The binding site on the FAD assembly factor SdhE, from Pseudomonadota, poses a mixed chemical problem. Helices rich in alanine and other nonpolar residues lie beside loops containing glycine, proline and charged side chains. A binder has to cover the nonpolar surface while compensating any polar groups it takes out of water. The binder examined here is a nanobody (VHH).

Target sequence: MSGSMLSSAALDERRRRILFRAWRRGMREMDLVMGQFADANLPTMSESELDEFERLMEAPDPEVLAWIVGERPTPAVHDTPLFARIAAAPREARERANRDR

Starting nanobody sequence: EVQLLESGGGEVQPGGSLRLSCAASGFTLGNRNMSWYRQAPGKQREWVSHILTGGTTLYAESVKGRFTISRDNAKNTLYLQMSSLRAEDTAVYYCARLILDLGHLYWVWGQGTLVTVKP

Co-folded model of the target and the binder:
Amino acid sequence: MSGSMLSSAALDERRRRILFRAWRRGMREMDLVMGQFADANLPTMSESELDEFERLMEAPDPEVLAWIVGERPTPAVHDTPLFARIAAAPREARERANRDR
Amino acid sequence: EVQLLESGGGEVQPGGSLRLSCAASGFTLGNRNMSWYRQAPGKQREWVSHILTGGTTLYAESVKGRFTISRDNAKNTLYLQMSSLRAEDTAVYYCARLILDLGHLYWVWGQGTLVTVKP
């Protein structure tokens, strides 16, 4: 799924840097999670939400994925309404592989 | 195997209330992040509510103040309490969970339960 972003020229410099980082995680699933959320939400995030988003991007990607599915408890510092939105954001995940066994 | 089964849908008058249930099997519901989605006729599936393992809840703006997500870990069941229902709330409601399998995220959906709010 491509990141059909609104023009990044409408974003301030901080938000442009966050957008760039969000799409360049180095893990495909994390690119989609963070990048798609950033595309849709960066223009309207408050400064404190930007702080939270930046902190989340510093965490190891495999840990963040485990928090998103709830396989590991979300650390208190990341257990925020913003994180809940990221974890709940509509996205086109792959179809189930459960019947392939 | 992870399975989700919704129930509690039905017809209701505007302003009425319904409580949806989602029975989970194959995992401990309290240890996972859980969601409700809905799909109205002719529309894309839409997120309604989310609950994290730590208890944080989040709601779509269209349902804030009217819907409450909760769970009963002893019964391994997720709930959506709906009140002040409106015609635009008519939809098939789905309980949903993301799973992480071999580095990829997958949605697991229930079969859905129909809520009809008569105009």
């Amino acid at each position: 799924m491509s990141g059909s972003m609104l023009s990044s020229a409408a974003l301030d410099e901080r938000r442009r840097r966050i957008l760039f980082r969000a799409w360049r995680r180095g893990m495909r699933e994390m690119d989609l999670v963070m990048g798609q959320f950033a595309d849709a939400n960066l223009p309207t995030m408050s400064e404190s939400e930007l702080d939270e988003f930046e902190r989340l991007m510093e965490a190891p990607d495999p840990e963040v994925l485990a928090w998103i599915v709830g396989e590991r408890p979300t650390p208190a510092v990341h257990d925020t309404p913003l994180f809940a939105r990221i974890a709940a954001a509509p996205r086109e995940a792959r179809e189930r592989a459960n019947r392939d066994r | 195997e992870v399975q989700l089964l919704e129930s509690g849908g039905g017809e209701v008058q505007p302003g009425g209330s319904l409580r949806l249930s989602c029975a989970a099997s194959g995992f401990t519901l309290g240890n996972r992040n859980m969601s409700w989605y809905r799909q109205a006729p002719g529309k894309q599936r839409e997120w309604v509510s989310h609950i994290l393992t730590g208890g944080t809840t989040l709601y779509a703006e269209s349902v804030k103040g009217r819907f409450t997500i909760s769970r009963d870990n002893a019964k391994n069941t997720l709930y959506l309490q709906m009140s002040s229902l409106r015609a635009e709330d008519t939809a098939v409601y789905y309980c949903a969970r993301l799973i992480l399998d071999l580095g990829h995220l997958y949605w697991v959906w229930g079969q859905g339960t129909l809520v009809t709010v008569k105009p």

All structures and effects on binding come from computational prediction, not laboratory measurement. Residues are numbered sequentially along each chain, without an antibody numbering scheme. Each mutant is compared with the parent sequence, meaning the best design up to that point.

## Trp107 to Glu

Trp107 to Glu is predicted to make binding weaker. In the parent sequence, this CDR3 tryptophan rests against target Ala93, whereas the mutant has no reliable bound arrangement. A charged carboxylate is probably a poor substitute for a broad ring next to a methyl group. Trp107 is retained.

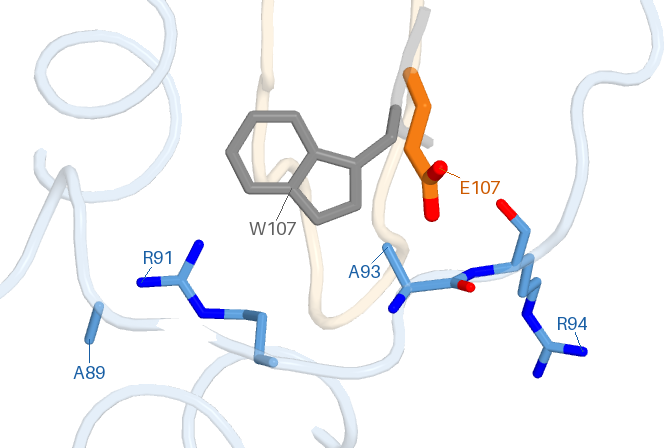
Trp107 to Glu, overlaid on the parent pose near target Ala89, Arg91, Ala93 and Arg94, with the old side chain gray, the new one orange and target residues blue. Throughout, dashed lines are the polar contacts of just the one model drawn; the description keeps to bonds found in a majority of the models.

## Thr56 to Lys

Where Thr56 is changed to Lys, the nanobody's computed affinity slips. This CDR2 threonine only grazes target Asp79 and Ala84, and the mutant cannot be placed with confidence. Although lysine could in principle pair with the aspartate, its length may be hard to accommodate here. The replacement is dropped.

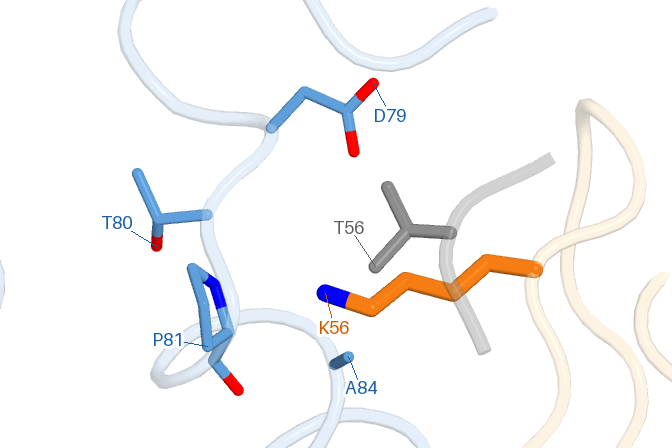
Thr56 to Lys beside target Asp79, Thr80, Pro81 and Ala84.

## Asn33 to Ser

The model suggests that Asn33 to Ser leaves affinity for the target far lower than before. Asn33, in CDR1, hydrogen-bonds to the backbone of target Trp67 and Ile68 and lies against Val69. No dependable complex emerges with serine, whose shorter side chain probably cannot bridge the same backbone groups. Asn33 stays.

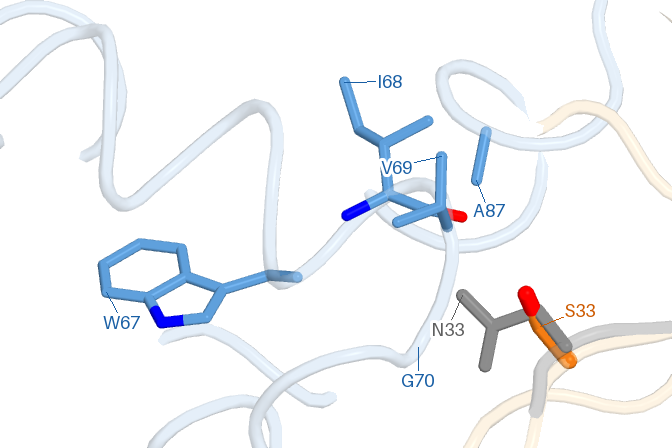
Asn33 to Ser, overlaid on the parent pose near target Trp67, Ile68 and Val69.

## Arg32 to Asn

The Arg32 to Asn mutant is expected to be much less able to bind the target. The CDR1 arginine sits against target Gly70 and hydrogen-bonds to its backbone, while the mutant's position is uncertain. Asparagine can also donate hydrogen bonds, but it likely lacks the reach. The parent sequence keeps Arg32.

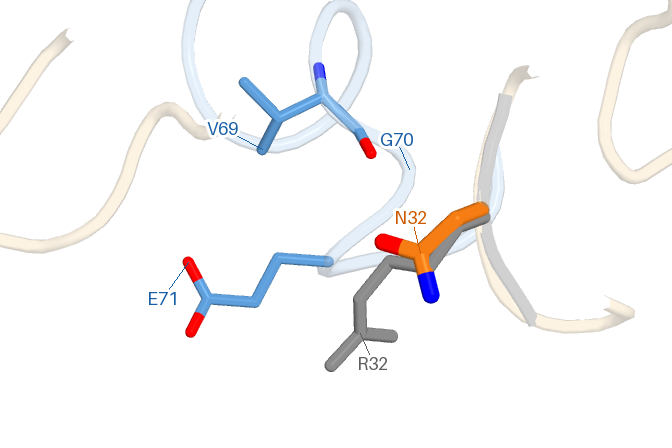
Arg32 to Asn, superimposed on the parent pose beside target Val69, Gly70 and Glu71.

## Leu98 to Met

For Leu98 to Met, the predicted consequence is that binding worsens. This CDR3 leucine makes only marginal contact with target Ile68, Val69, Ala87, Arg91 and Ala93. Methionine preserves the nonpolar character but yields no well-defined complex, which suggests that leucine's branched shape matters. The mutant is set aside.

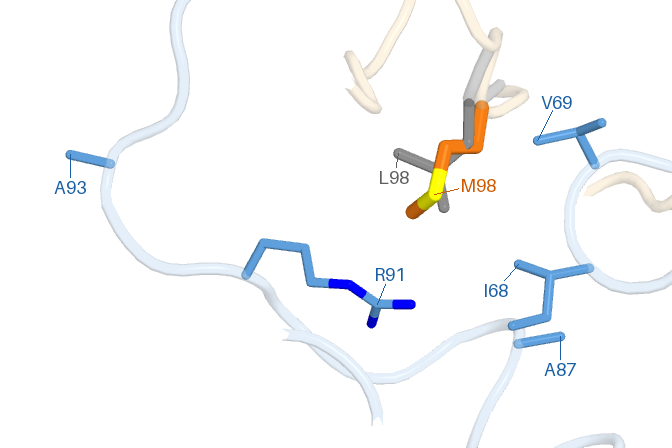
Leu98 to Met among target Ile68, Val69, Ala87, Arg91 and Ala93.

## Leu98 to Tyr

Leu98 to Tyr makes modelled binding weaker. Leucine's light contacts around target Val69 and Ala87 give way to an unresolved binding mode. A rigid ring with a hydroxyl may be too large or too polar for this space, so loose contact need not mean room for a bigger residue. Leucine remains.

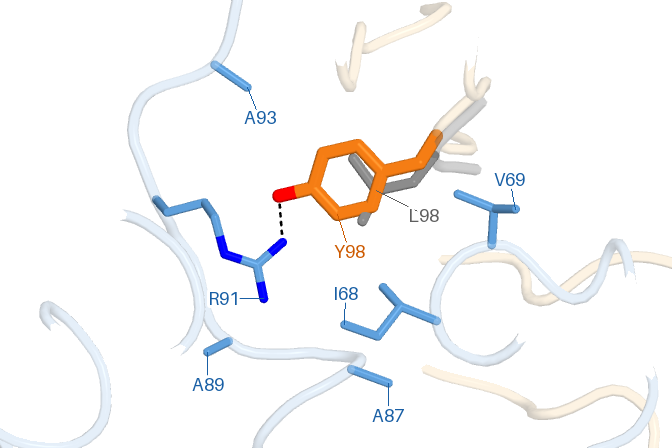
Leu98 to Tyr with target Ile68, Val69, Ala87, Ala89, Arg91 and Ala93.

## Asn33 to Asp

Where Asn33 becomes Asp, predicted affinity falls sharply. The mutant has no trustworthy placement, although aspartate is nearly the same shape as asparagine. Its carboxylate cannot donate hydrogen bonds, and would probably repel the backbone carbonyls of target Trp67 and Ile68 that the amide appears to engage. The replacement is not kept.

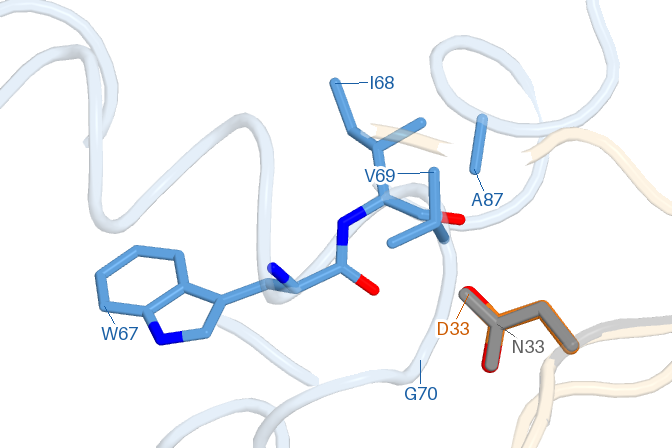
Asn33 to Asp, laid onto the parent pose near target Trp67, Ile68, Val69 and Gly70.

## Gly54 to Ile

The model suggests that Gly54 to Ile leaves affinity much lower than before. This CDR2 glycine has no consistent contact with the target, and the mutant settles into no clear position, so contacts do not explain the result. The loop may need a backbone conformation that glycine adopts easily and isoleucine resists. Gly54 is retained.

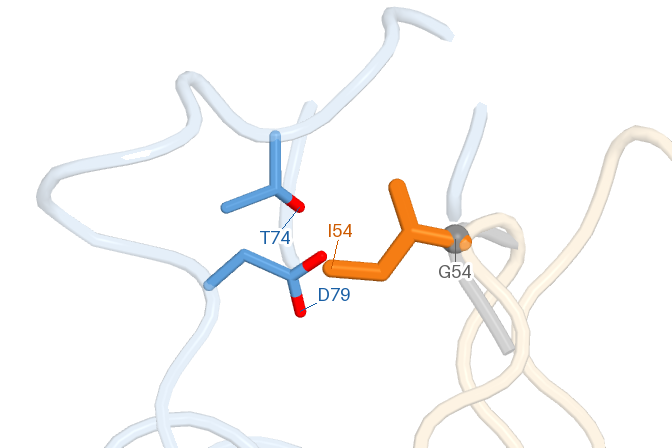
Gly54 to Ile, overlaid on the parent pose with target Thr74 and Asp79.

## Leu98 to Ile

The Leu98 to Ile replacement is expected to leave the nanobody less able to bind. Leucine brushes the target around Ile68 and Val69, but its isomer gives no reliable complex. Branching closer to the backbone may disturb the fit or the shape of CDR3. With methionine and tyrosine also disfavored, the position appears sensitive to geometry, and Leu98 stays.

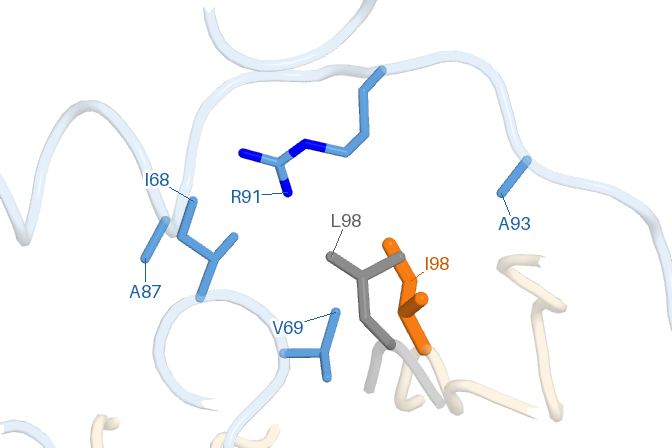
Leu98 to Ile near target Ile68, Val69, Ala87, Arg91 and Ala93.

## Leu52 to Met

For Leu52 to Met, the computed consequence is that binding improves. The packing partner of this CDR2 residue shifts from target Ala84 to Ala87. Binder His50 loses its own contact with that Ala87, while binder Asn33 gains a backbone-to-backbone hydrogen bond with target Val69. The flexible methionine may adapt better to the alanine-rich helix and let CDR1 settle differently. Met52 enters the parent sequence.

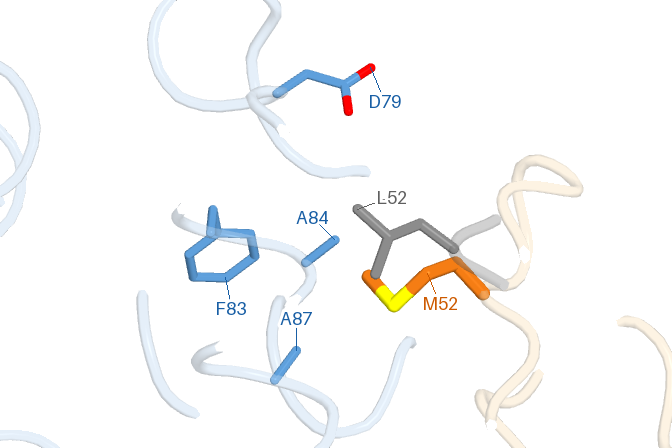
Leu52 to Met beside target Asp79, Phe83, Ala84 and Ala87.

## Asn33 to Lys

Asn33 to Lys is predicted to make binding weaker. In the new parent sequence, Asn33 hydrogen-bonds to the backbone of target Ile68, and meets Val69 through both packing and a main-chain hydrogen bond. The mutant cannot be positioned reliably. Lysine is a donor, but is probably too long for this spot and costly to remove from water. Asn33 is kept.

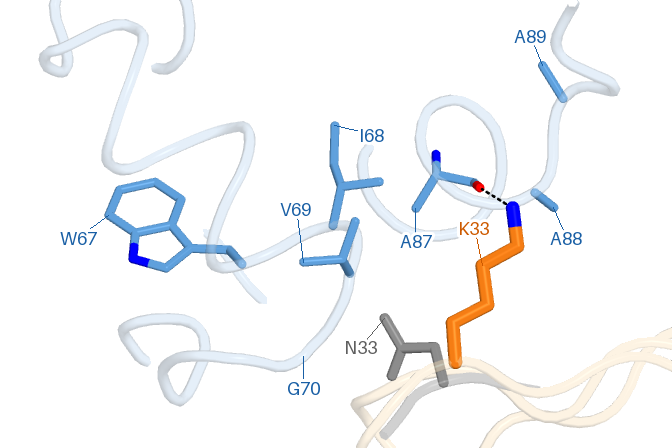
Asn33 to Lys near target Trp67 through Gly70 and Ala87 through Ala89.

## Thr53 to Arg

Where Thr53 is replaced by Arg, the nanobody's predicted affinity climbs. The CDR2 threonine scarcely reaches target Gly70, whereas arginine hydrogen-bonds to the backbone of Gly70 and Glu71 and lies against Pro73. A long side chain ending in several donors seems well suited to this loop's carbonyls, apparently outweighing a lost contact between binder Trp109 and target Glu95. Arg53 is carried forward with Met52.

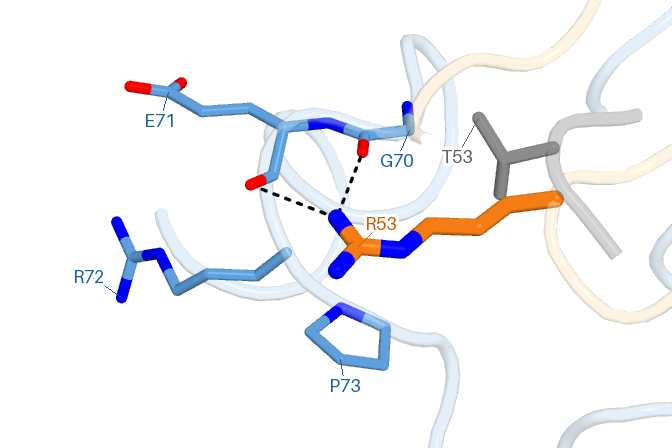
Thr53 to Arg beside target Gly70, Glu71, Arg72 and Pro73.

## Arg53 to Trp

The model suggests that Arg53 to Trp leaves affinity far lower than before. Tryptophan covers target Gly70, Arg72 and Pro73, but the hydrogen bonds to the Gly70 and Glu71 backbone disappear. Since threonine also lacks these bonds, arginine's advantage probably lies in polar interactions that bulk cannot replace. Arg53 remains.

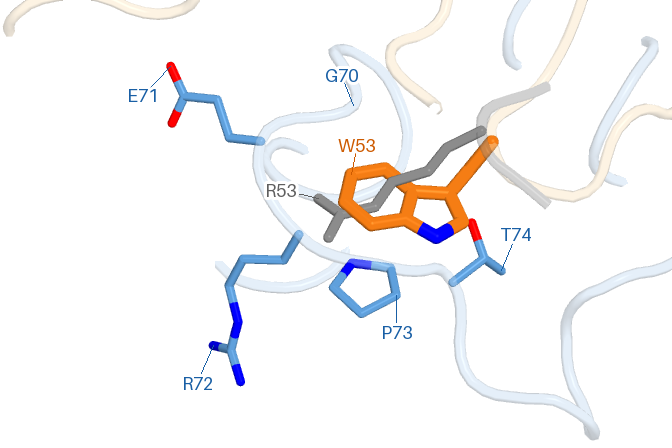
Arg53 to Trp with target residues Gly70 through Thr74.

## Leu58 to Ala

The Leu58 to Ala mutant is expected to be better able to bind the target. Leucine at this CDR2 position touches target Ala84 and Arg85, and alanine keeps only the first contact. The gains occur nearby: binder His50 now meets target Ala84, and binder Thr56 hydrogen-bonds to target Asp79 and rests against Thr80. The smaller side chain may allow CDR2 to sit closer to the target. Ala58 joins the parent sequence.

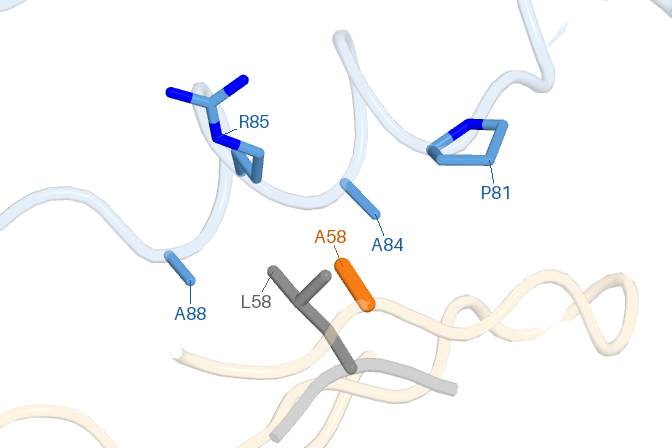
Leu58 to Ala near target Pro81, Ala84, Arg85 and Ala88.

## Asn33 to Lys alongside Arg53 and Ala58

When Asn33 to Lys is made in the updated parent sequence, predicted binding worsens greatly. Asparagine here bonds to the backbone of target Trp67 and Ile68, and lysine again produces no credible bound arrangement. The changes in CDR2 do not appear to relax the preference for a compact, neutral donor. Asn33 is retained.

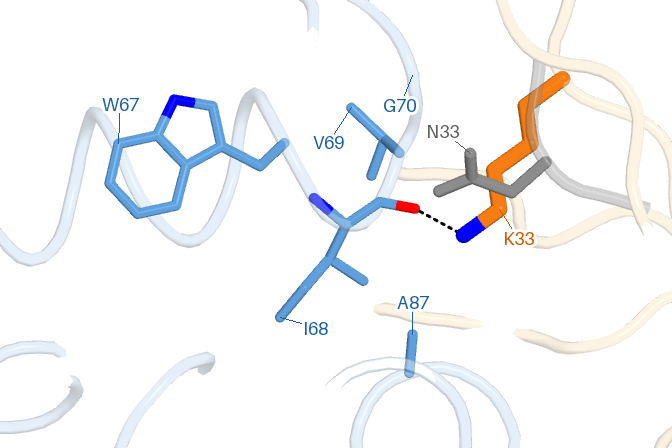
Asn33 to Lys with target Trp67, Ile68, Val69, Gly70 and Ala87.

## Ala58 to Trp

Ala58 to Trp makes computed binding much weaker. The residue's contact moves from target Ala84 to Arg85. Binder Tyr37 loses its hydrogen bond to the backbone of target Ala88, and binder His50 and Arg53 lose their packing against target Ala84 and Arg72, respectively. Binder His104 gains a hydrogen bond and packing with target Arg94, evidently too little to compensate. The large ring may tilt the nanobody away from the helix, consistent with alanine also outranking leucine. Ala58 stays.

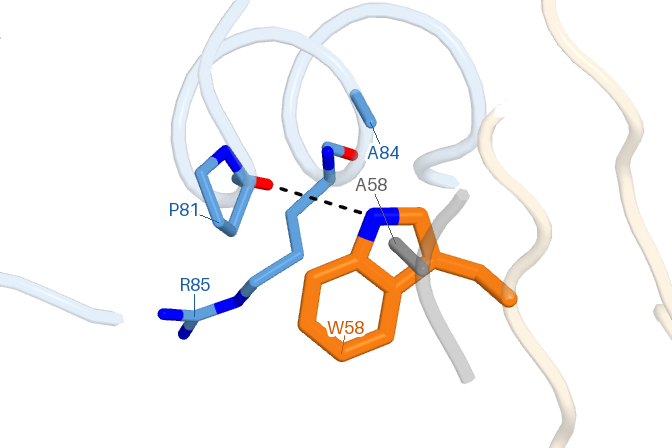
Ala58 to Trp beside target Pro81, Ala84 and Arg85.

## The resulting design and the target's preferences

The best design combines Leu52 to Met, Thr53 to Arg and Leu58 to Ala, all in CDR2. It is predicted to bind far better than the starting nanobody, and its interface is modelled with moderate confidence.

Final sequence: EVQLLESGGGEVQPGGSLRLSCAASGFTLGNRNMSWYRQAPGKQREWVSHIMRGGTTAYAESVKGRFTISRDNAKNTLYLQMSSLRAEDTAVYYCARLILDLGHLYWVWGQGTLVTVKP

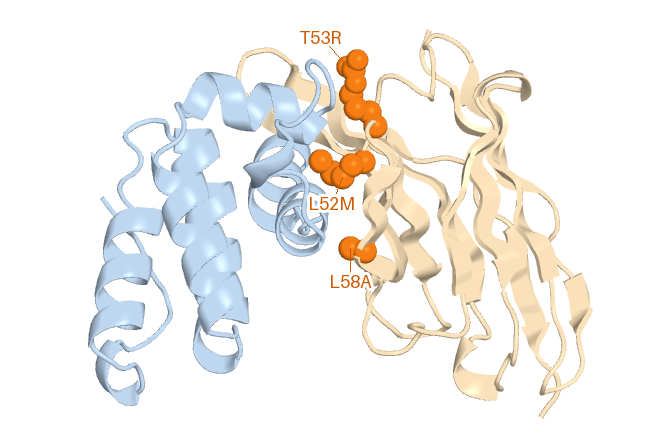
The final complex, with the target pale blue, the binder pale orange and the side chains that differ from the start as orange spheres.

The predictions favor a binder that hydrogen-bonds to the target backbone from Trp67 to Glu71, using donors of suitable length. These are a compact amide at binder position 33 and arginines at 32 and 53, with Arg32 also forming a salt bridge to target Glu71.

Against the target helix spanning Phe83 to Ala88, they favor a flexible methionine at binder position 52 and a small alanine at 58. Binder Tyr37, Trp47 and His50 also engage this helix, and binder Leu105 reaches target Glu29, Leu65 and Arg91, although no mutant tests these four positions. In the final model, binder Trp107 lies against target Ala88, binder Leu98 against target Val69 and Arg91, and binder Thr56 bonds to target Asp79. Each is preferred to the alternatives tried.

The binder replacements that the predictions disfavor are those that shorten or charge Asn33, give up the arginines at 32 and 53, add bulk at 54 or 58, or reshape Leu98, along with lysine at 56 and glutamate at 107.